Client: What chemical problem does this site pose for a binder?

Consultant: The target, a coiled coil domain-containing protein from Acidobacteriota, offers a helical surface where small alanines and a methionine lie among amides and charges. A binder has to cover the nonpolar parts without leaving polar groups buried and unpaired. Every effect we discuss comes from computed structures and their predicted interfaces, and none is confirmed by experiment.

Client: The target sequence is: MFEKRKAYESNLEAQLAMWKADIDVLRAKAGRAEVSAKVQYDKTIDSLERTHAEAGQRLHSLQEAGDETWESLKTGTEKAWTELRDLFHHSRGKH

Our starting binder, two helices joined by a loop, is: SDEETERYRRALRALIRSVEEMAEEELRDPGGGFTRRLIERDAEIIEAKAELLDEEAREEAARAVRRIRRLLRRR

Backbone model:
């Protein structure tokens, strides 16, 4: 139980790090984009960064939670990760 | 840039390690089905992300994913 909880939390942290790396790539693309496209890149990056930061706060809360609270927070955390995953998939495909 | 590539590679390797750990814990202490589905989704993500880097990353990811899936079959 506790070891599976730690492995799960480490996986969520690794996914956040992967998405942070994705944002860094997108920021580099924005730096090379024509002015007309840069505004849209900046809006997308701001949205991704905000959502990424919110997910990081959820992970922190999950990591600090006692066992009962952990289970109740898990569902909301999984929903947040799904939304993030969809955002990153959509942003790569459209721009 | 070389720095962005290395950051991406480190993040990918961390993701691989985390999924390997989840697979090993699942083998040791089998649960319902949720963790297995998460591991399979992550394996697909690992392969997709490695394709964006280079051949070395792709080969590393393929080896890791094969090991992960083998662990899940040994229950």

With that as the baseline, does the E26P and F34H variant hold the target more tightly?

Consultant: Seemingly not; its predicted grip loosens sharply, and no reliable pose emerges. Binder E26 forms a salt bridge with target K4, and binder F34 rests on target E78. Proline removes the charge and may disturb the end of helix 1, though histidine could share the blame.

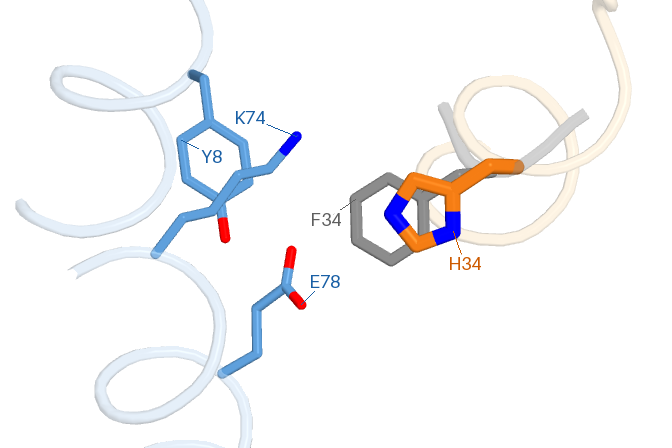
F34H on the earlier pose near target Y8, K74 and E78, with the old side chain gray, the new one orange and target residues blue. Throughout, dashed lines are the polar contacts of just the one model drawn; a bond that most other predictions lack is treated as absent in the text.

Client: Is the S18V and E26R variant a poorer binder than the baseline?

Consultant: Yes, a far poorer one in the prediction, with no trustworthy placement. Valine cannot make the hydrogen bond from binder S18 to target N11, and arginine brings a positive charge toward target K4. Either could hurt.

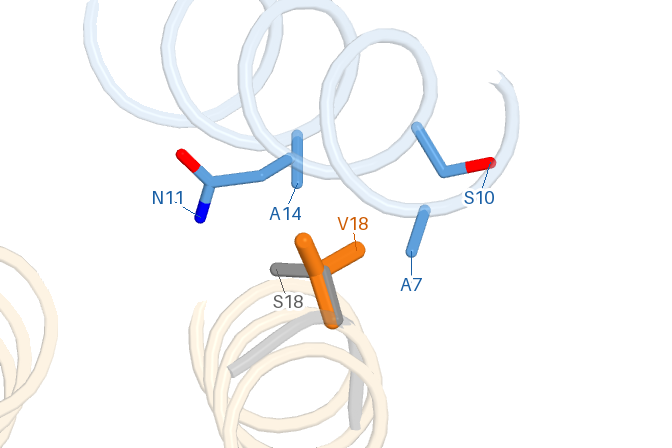
S18V on the earlier pose, near target A7, S10, N11 and A14.

Client: Would you expect A11V with M22K to loosen the hold?

Consultant: Yes, the modelled hold loosens greatly and the pose becomes uncertain. Binder A11 sits against target M18, and binder M22 covers target A7 and N11. Branched valine may fit badly, or lysine may bury an unpaired charge.

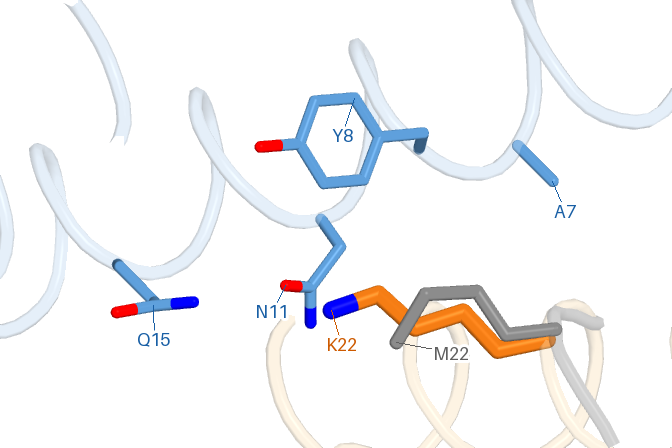
M22K on the earlier pose, near target A7, Y8, N11 and Q15.

Client: Do E26Y and F34V favour binding or disfavour it?

Consultant: They disfavour it, by prediction. Tyrosine gives up the salt bridge to target K4 without finding another partner, and valine only grazes target K4 and Y8. The backbone hydrogen bond from binder D29 to target K4 also goes, so the loop end seems less well anchored despite a new bond from binder G33 to target K74.

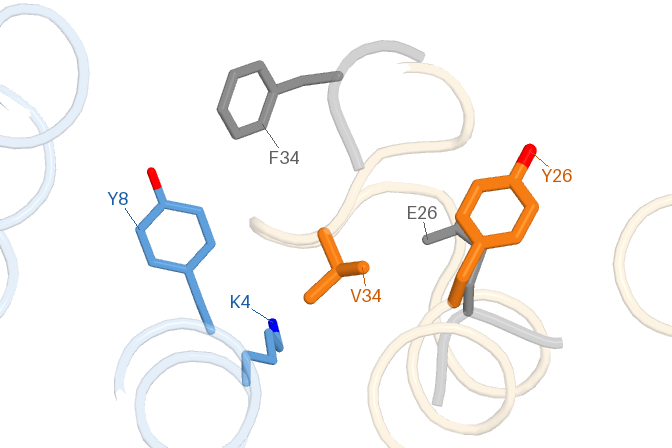
F34V and E26Y near target K4 and Y8, with the old binder laid onto the new pose.

Client: Does the E25Y and D42N variant hold on more tightly?

Consultant: Seemingly yes; it is predicted to bind better and becomes the baseline. Binder E25, on helix 1, lies near the like charge of target E3, whereas tyrosine spreads over target E3, K4 and A7. On helix 2, asparagine keeps the hydrogen bond to target N11 and adds one to target Q15. Relieved repulsion and better amide pairing are both plausible, and this round cannot separate them.

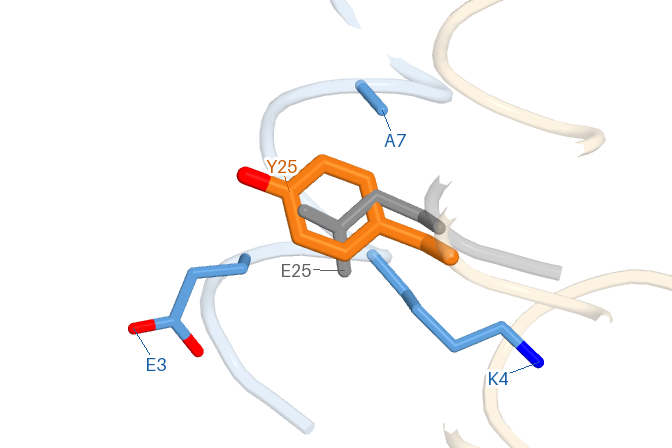
E25Y beside target E3, K4 and A7.

Client: Is the Y8R and D29N variant a poorer binder?

Consultant: Yes, much poorer as computed, with no dependable pose. Binder Y8 lays its ring on target M18 and A21 and hydrogen bonds to target D22, a combination arginine may struggle to copy. D29N also removes a negative charge beside target K4.

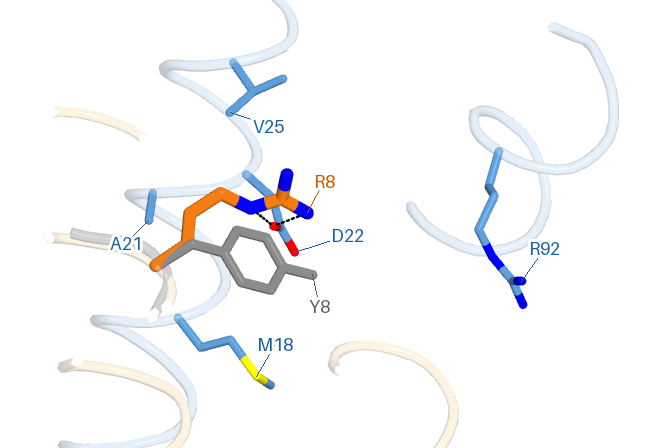
Y8R near target M18, A21, D22, V25 and R92.

Client: Would S18E with N42R loosen the hold?

Consultant: Yes, it is expected to loosen severely, and no convincing complex forms. Binder S18 and N42 both hydrogen bond to target N11, one from each helix. Longer, charged replacements probably crowd that shared partner.

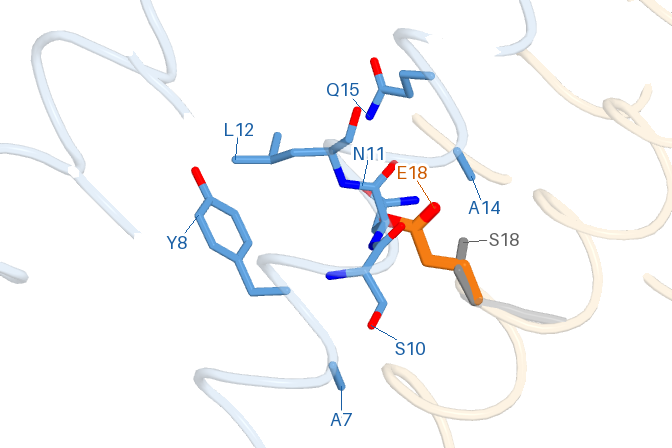
S18E on the earlier pose, near target A7, S10, N11, A14 and Q15.

Client: Do E21W and G31K favour binding or disfavour it?

Consultant: Neither, the prediction suggests, so the baseline stays. Binder E21 hardly reaches target A7, while tryptophan covers target K6, A7 and S10. The loop lysine finds no lasting partner, and binder E26 and D29 lose their bonds to target K4. Gains and losses may cancel.

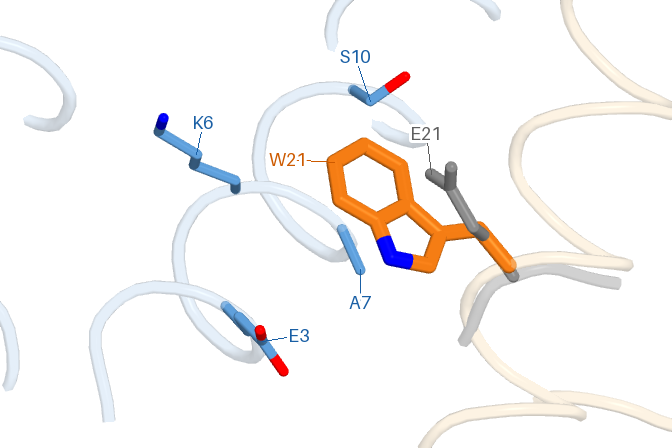
E21W beside target E3, K6, A7 and S10.

Client: Does the F34Y and L38N variant grip more tightly?

Consultant: Seemingly not; its modelled grip stays similar, and it is not kept. The ring at binder position 34 moves from target K4 and Y8 to E78, and asparagine gives up most of leucine's packing on target Y8. This part of helix 2 appears to tolerate rearrangement.

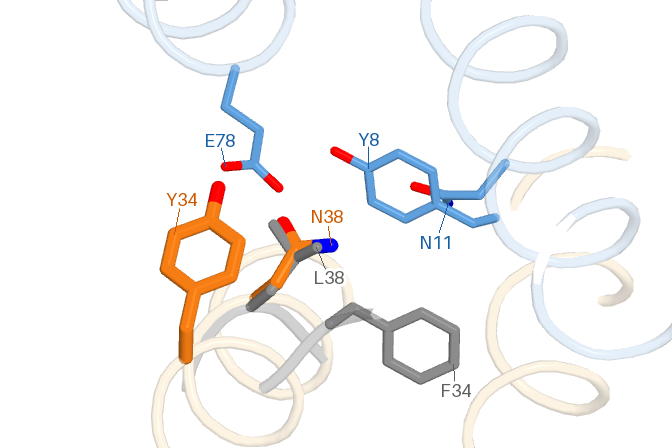
F34Y and L38N near target Y8, N11 and E78, with the old binder laid onto the new pose.

Client: Is the R7K and V19L variant a poorer binder?

Consultant: Yes, far poorer by prediction, conservative as both substitutions look. Lysine fails to keep the salt bridge from binder R7 to target D24, and leucine, like valine, just brushes target N11. The loop also loses backbone bonds to target K4 and K74. The bigger leucine might disturb the binder's own packing, but the cause is unresolved.

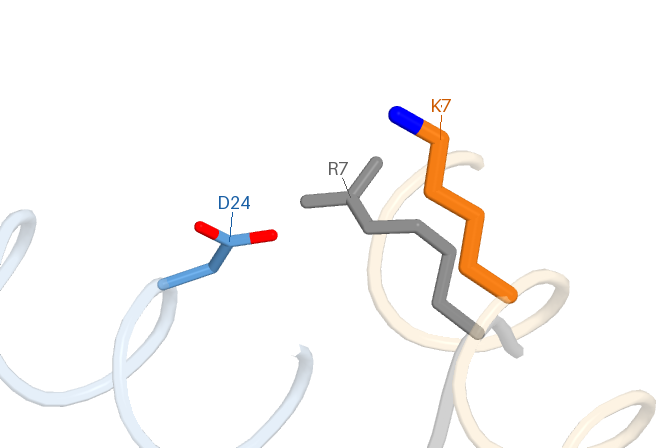
R7K near target D24.

Client: Would you expect A11Y with F34Y to loosen the hold?

Consultant: Yes, the computed hold loosens. Tyrosine at binder position 11 extends alanine's contact with target A17 and M18 to A21, and tyrosine at 34 hydrogen bonds to target E78. Yet the loop's bonds to target K4 and K74 vanish, as does the packing of binder I45 on target R85. The ring at 11 may be too bulky to let the helices settle.

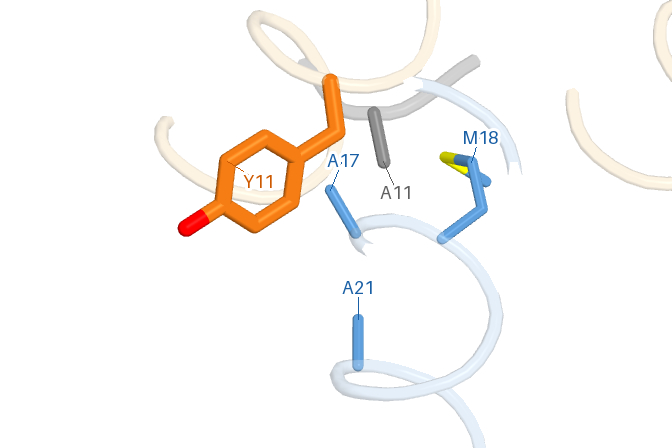
A11Y beside target A17, M18 and A21.

Client: Do Y8K and E21W favour binding or disfavour it?

Consultant: They strongly disfavour it in the model, which finds no credible pose. E21W was tolerated alongside G31K, so suspicion falls on Y8K. Lysine offers target M18 and A21 no ring, and this result echoes the round with arginine there.

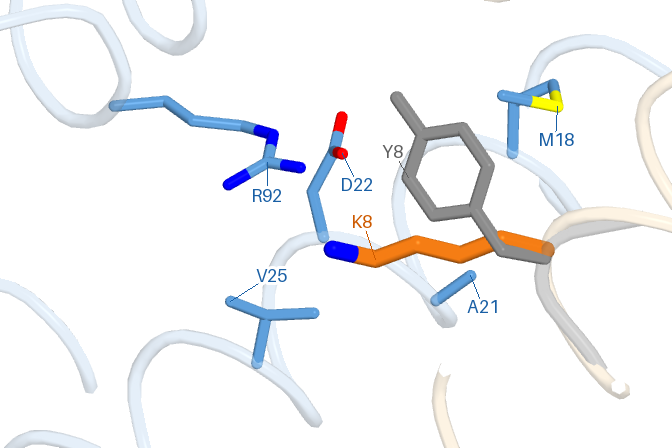
Y8K on the earlier pose, near target M18, A21, D22, V25 and R92.

Client: Does the F34Y and N42I variant hold on more tightly?

Consultant: Seemingly not; its predicted grip is much looser. Binder Y34 again shifts to target E78, as it did in a variant that held level. Isoleucine is therefore the likelier cause, since it cannot hydrogen bond to target N11 and Q15 and scarcely meets them.

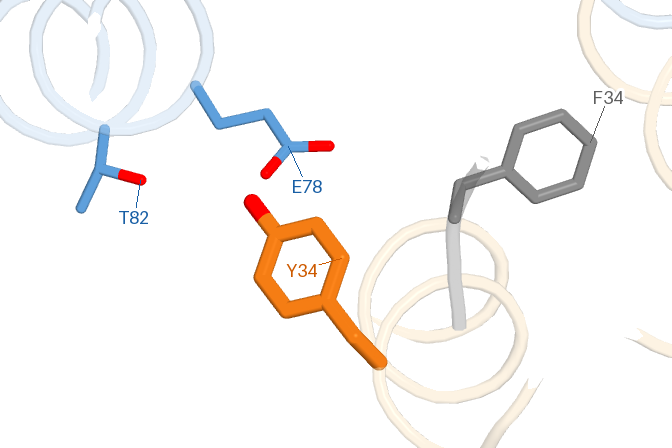
F34Y near target E78 and T82, with the old binder laid onto the new pose.

Client: Is the A11E and L15K variant a poorer binder?

Consultant: Yes, it is predicted to be far poorer. Glutamate abandons alanine's contact with target A17 and M18, and lysine loses leucine's close fit on target A14. The pose shifts, pulling binder Y8 off target M18, A21 and D22. This nonpolar stretch seems to reject charges.

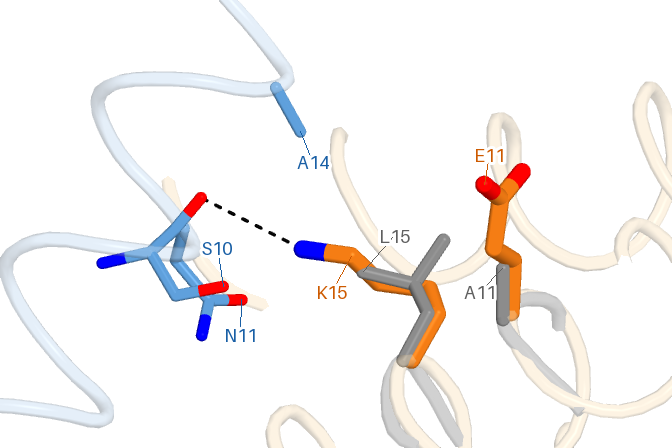
L15K and A11E near target S10, N11 and A14, with the old binder laid onto the new pose.

Client: Would A11P with L52Y loosen the hold?

Consultant: No, the modelled hold tightens, and this becomes the baseline. Proline keeps alanine's contacts with target A17 and M18, and tyrosine replaces leucine against target R92. Binder Y8 also gains packing on target D22 and V25. Proline usually strains a helix, but its compact ring may suit this spot, while an aromatic ring can lie well against arginine. Neither substitution can claim the gain alone.

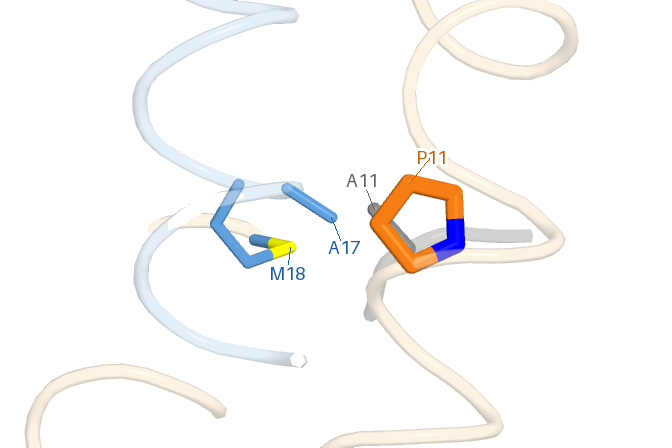
A11P beside target A17 and M18.

Client: Do L12M and S18Q favour binding or disfavour it?

Consultant: They heavily disfavour it, as computed. Methionine keeps leucine's contact with target M18. Glutamine touches target S10, N11 and A14 but loses serine's hydrogen bond to N11. Every variant replacing binder S18 has fared badly, which suggests a need for a small hydroxyl side chain, though each carried a second substitution.

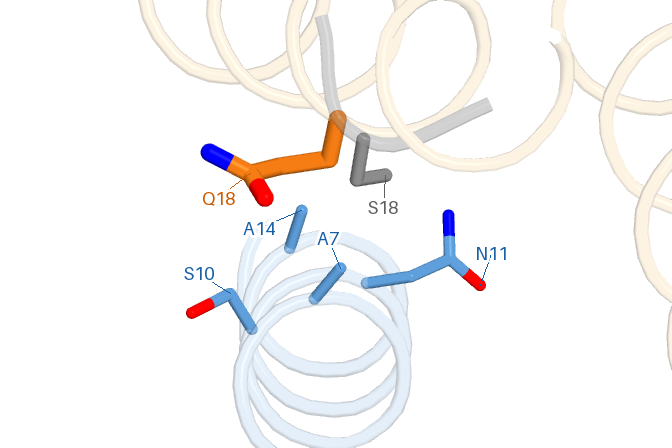
S18Q beside target A7, S10, N11 and A14.

Client: Does the E4F and R7M variant grip more tightly?

Consultant: Seemingly not; the expected grip stays similar, so the baseline stands. Phenylalanine adds target K29 to glutamate's contact with V25, and methionine lies on target D24 and V25 just as arginine does. In this baseline, binder position 7 seems not to need its charge.

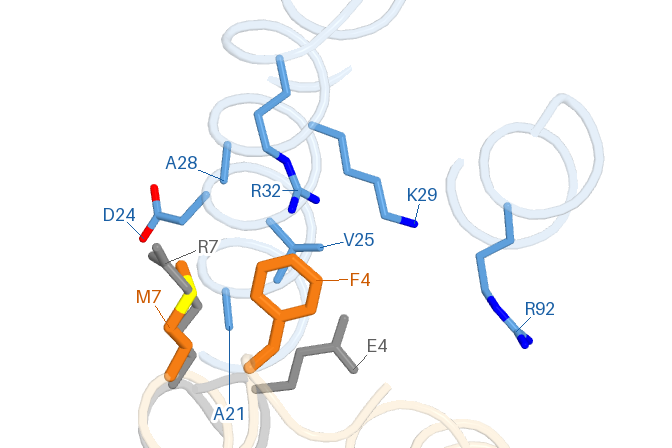
R7M and E4F near target D24, V25, A28, K29 and R32.

Client: Is the R7Y and P11L variant a poorer binder?

Consultant: Yes, poorer in the prediction. Tyrosine leaves target D24 and V25 and only skims A21, while leucine touches target A17 and M18 as proline does. Lost packing at binder position 7 or extra bulk at 11 could account for it.

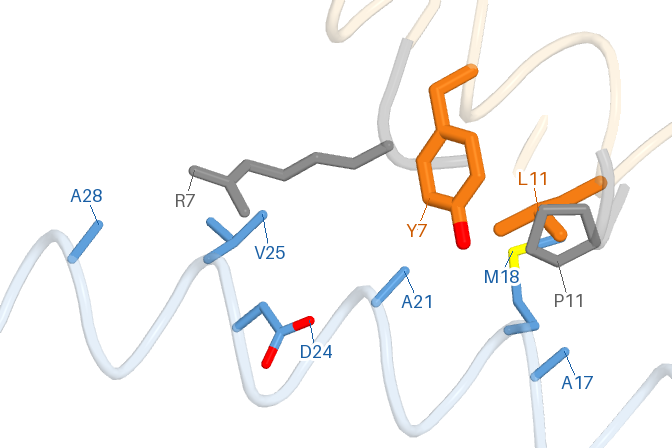
P11L and R7Y near target A17, M18, A21, D24 and V25.

Client: Would you expect F34A with I45T to loosen the hold?

Consultant: No, it is predicted to tighten, and both substitutions are kept. By now binder F34 only grazes target Y8, and binder I45 rests on target R85. Neither smaller replacement keeps a steady contact, so the contacts do not explain the gain.

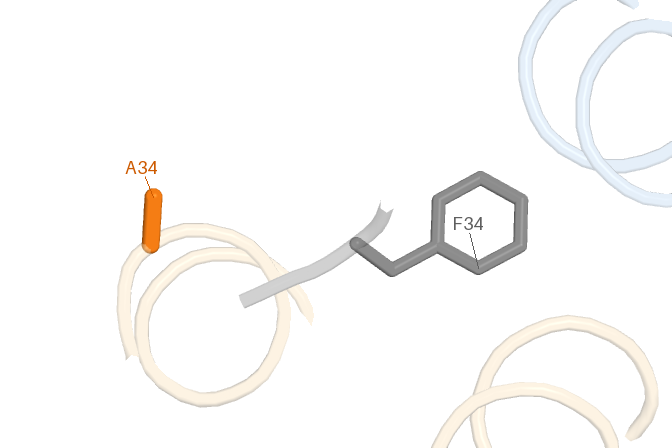
F34A, with the old binder laid onto the new pose and no target residue close enough to draw.

Client: Which design comes out best overall?

Consultant: That one, which carries A11P, E25Y, F34A, D42N, I45T and L52Y. It is predicted to bind far better than the start, with a confidently modelled interface.

Its sequence is: SDEETERYRRPLRALIRSVEEMAEYELRDPGGGATRRLIERNAETIEAKAEYLDEEAREEAARAVRRIRRLLRRR

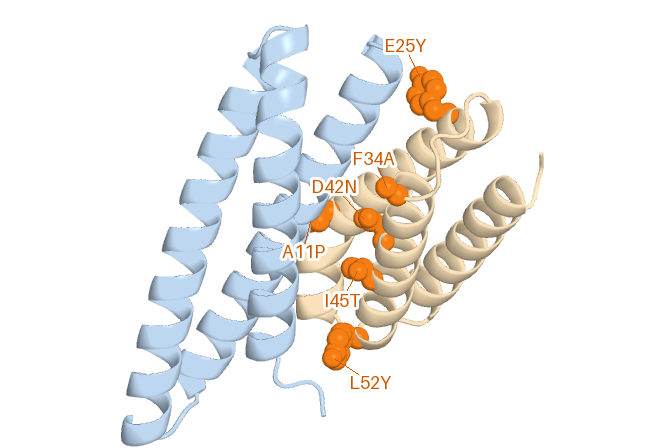
The final complex, with the target pale blue, the binder pale orange and side chains that differ from the start as orange spheres.

Client: So what does this target want from a binder?

Consultant: The predictions favour a mostly nonpolar face on binder helix 1. Tyrosine at 8 covers target M18, A21 and V25 and hydrogen bonds to target D22 and R92. Compact proline or alanine at 11 and leucines at 12 and 15 cover target A14, A17 and M18. Further along, methionine at 22 and tyrosine at 25 cover the patch around target A7.

They also favour small, neutral hydrogen-bonding side chains for target N11, namely binder S18 and N42. Binder D29 and K49 supply opposite charges for target K4 and D22, and binder Y52 rests on target R92. Binder positions 34 and 45 need no large side chain.

They disfavour charges at binder positions 8, 11, 15 and 22, bulk at 11 or 18, and a hydrophobic or long charged residue at 42. Since the substitutions all came in pairs, each of these preferences remains an inference.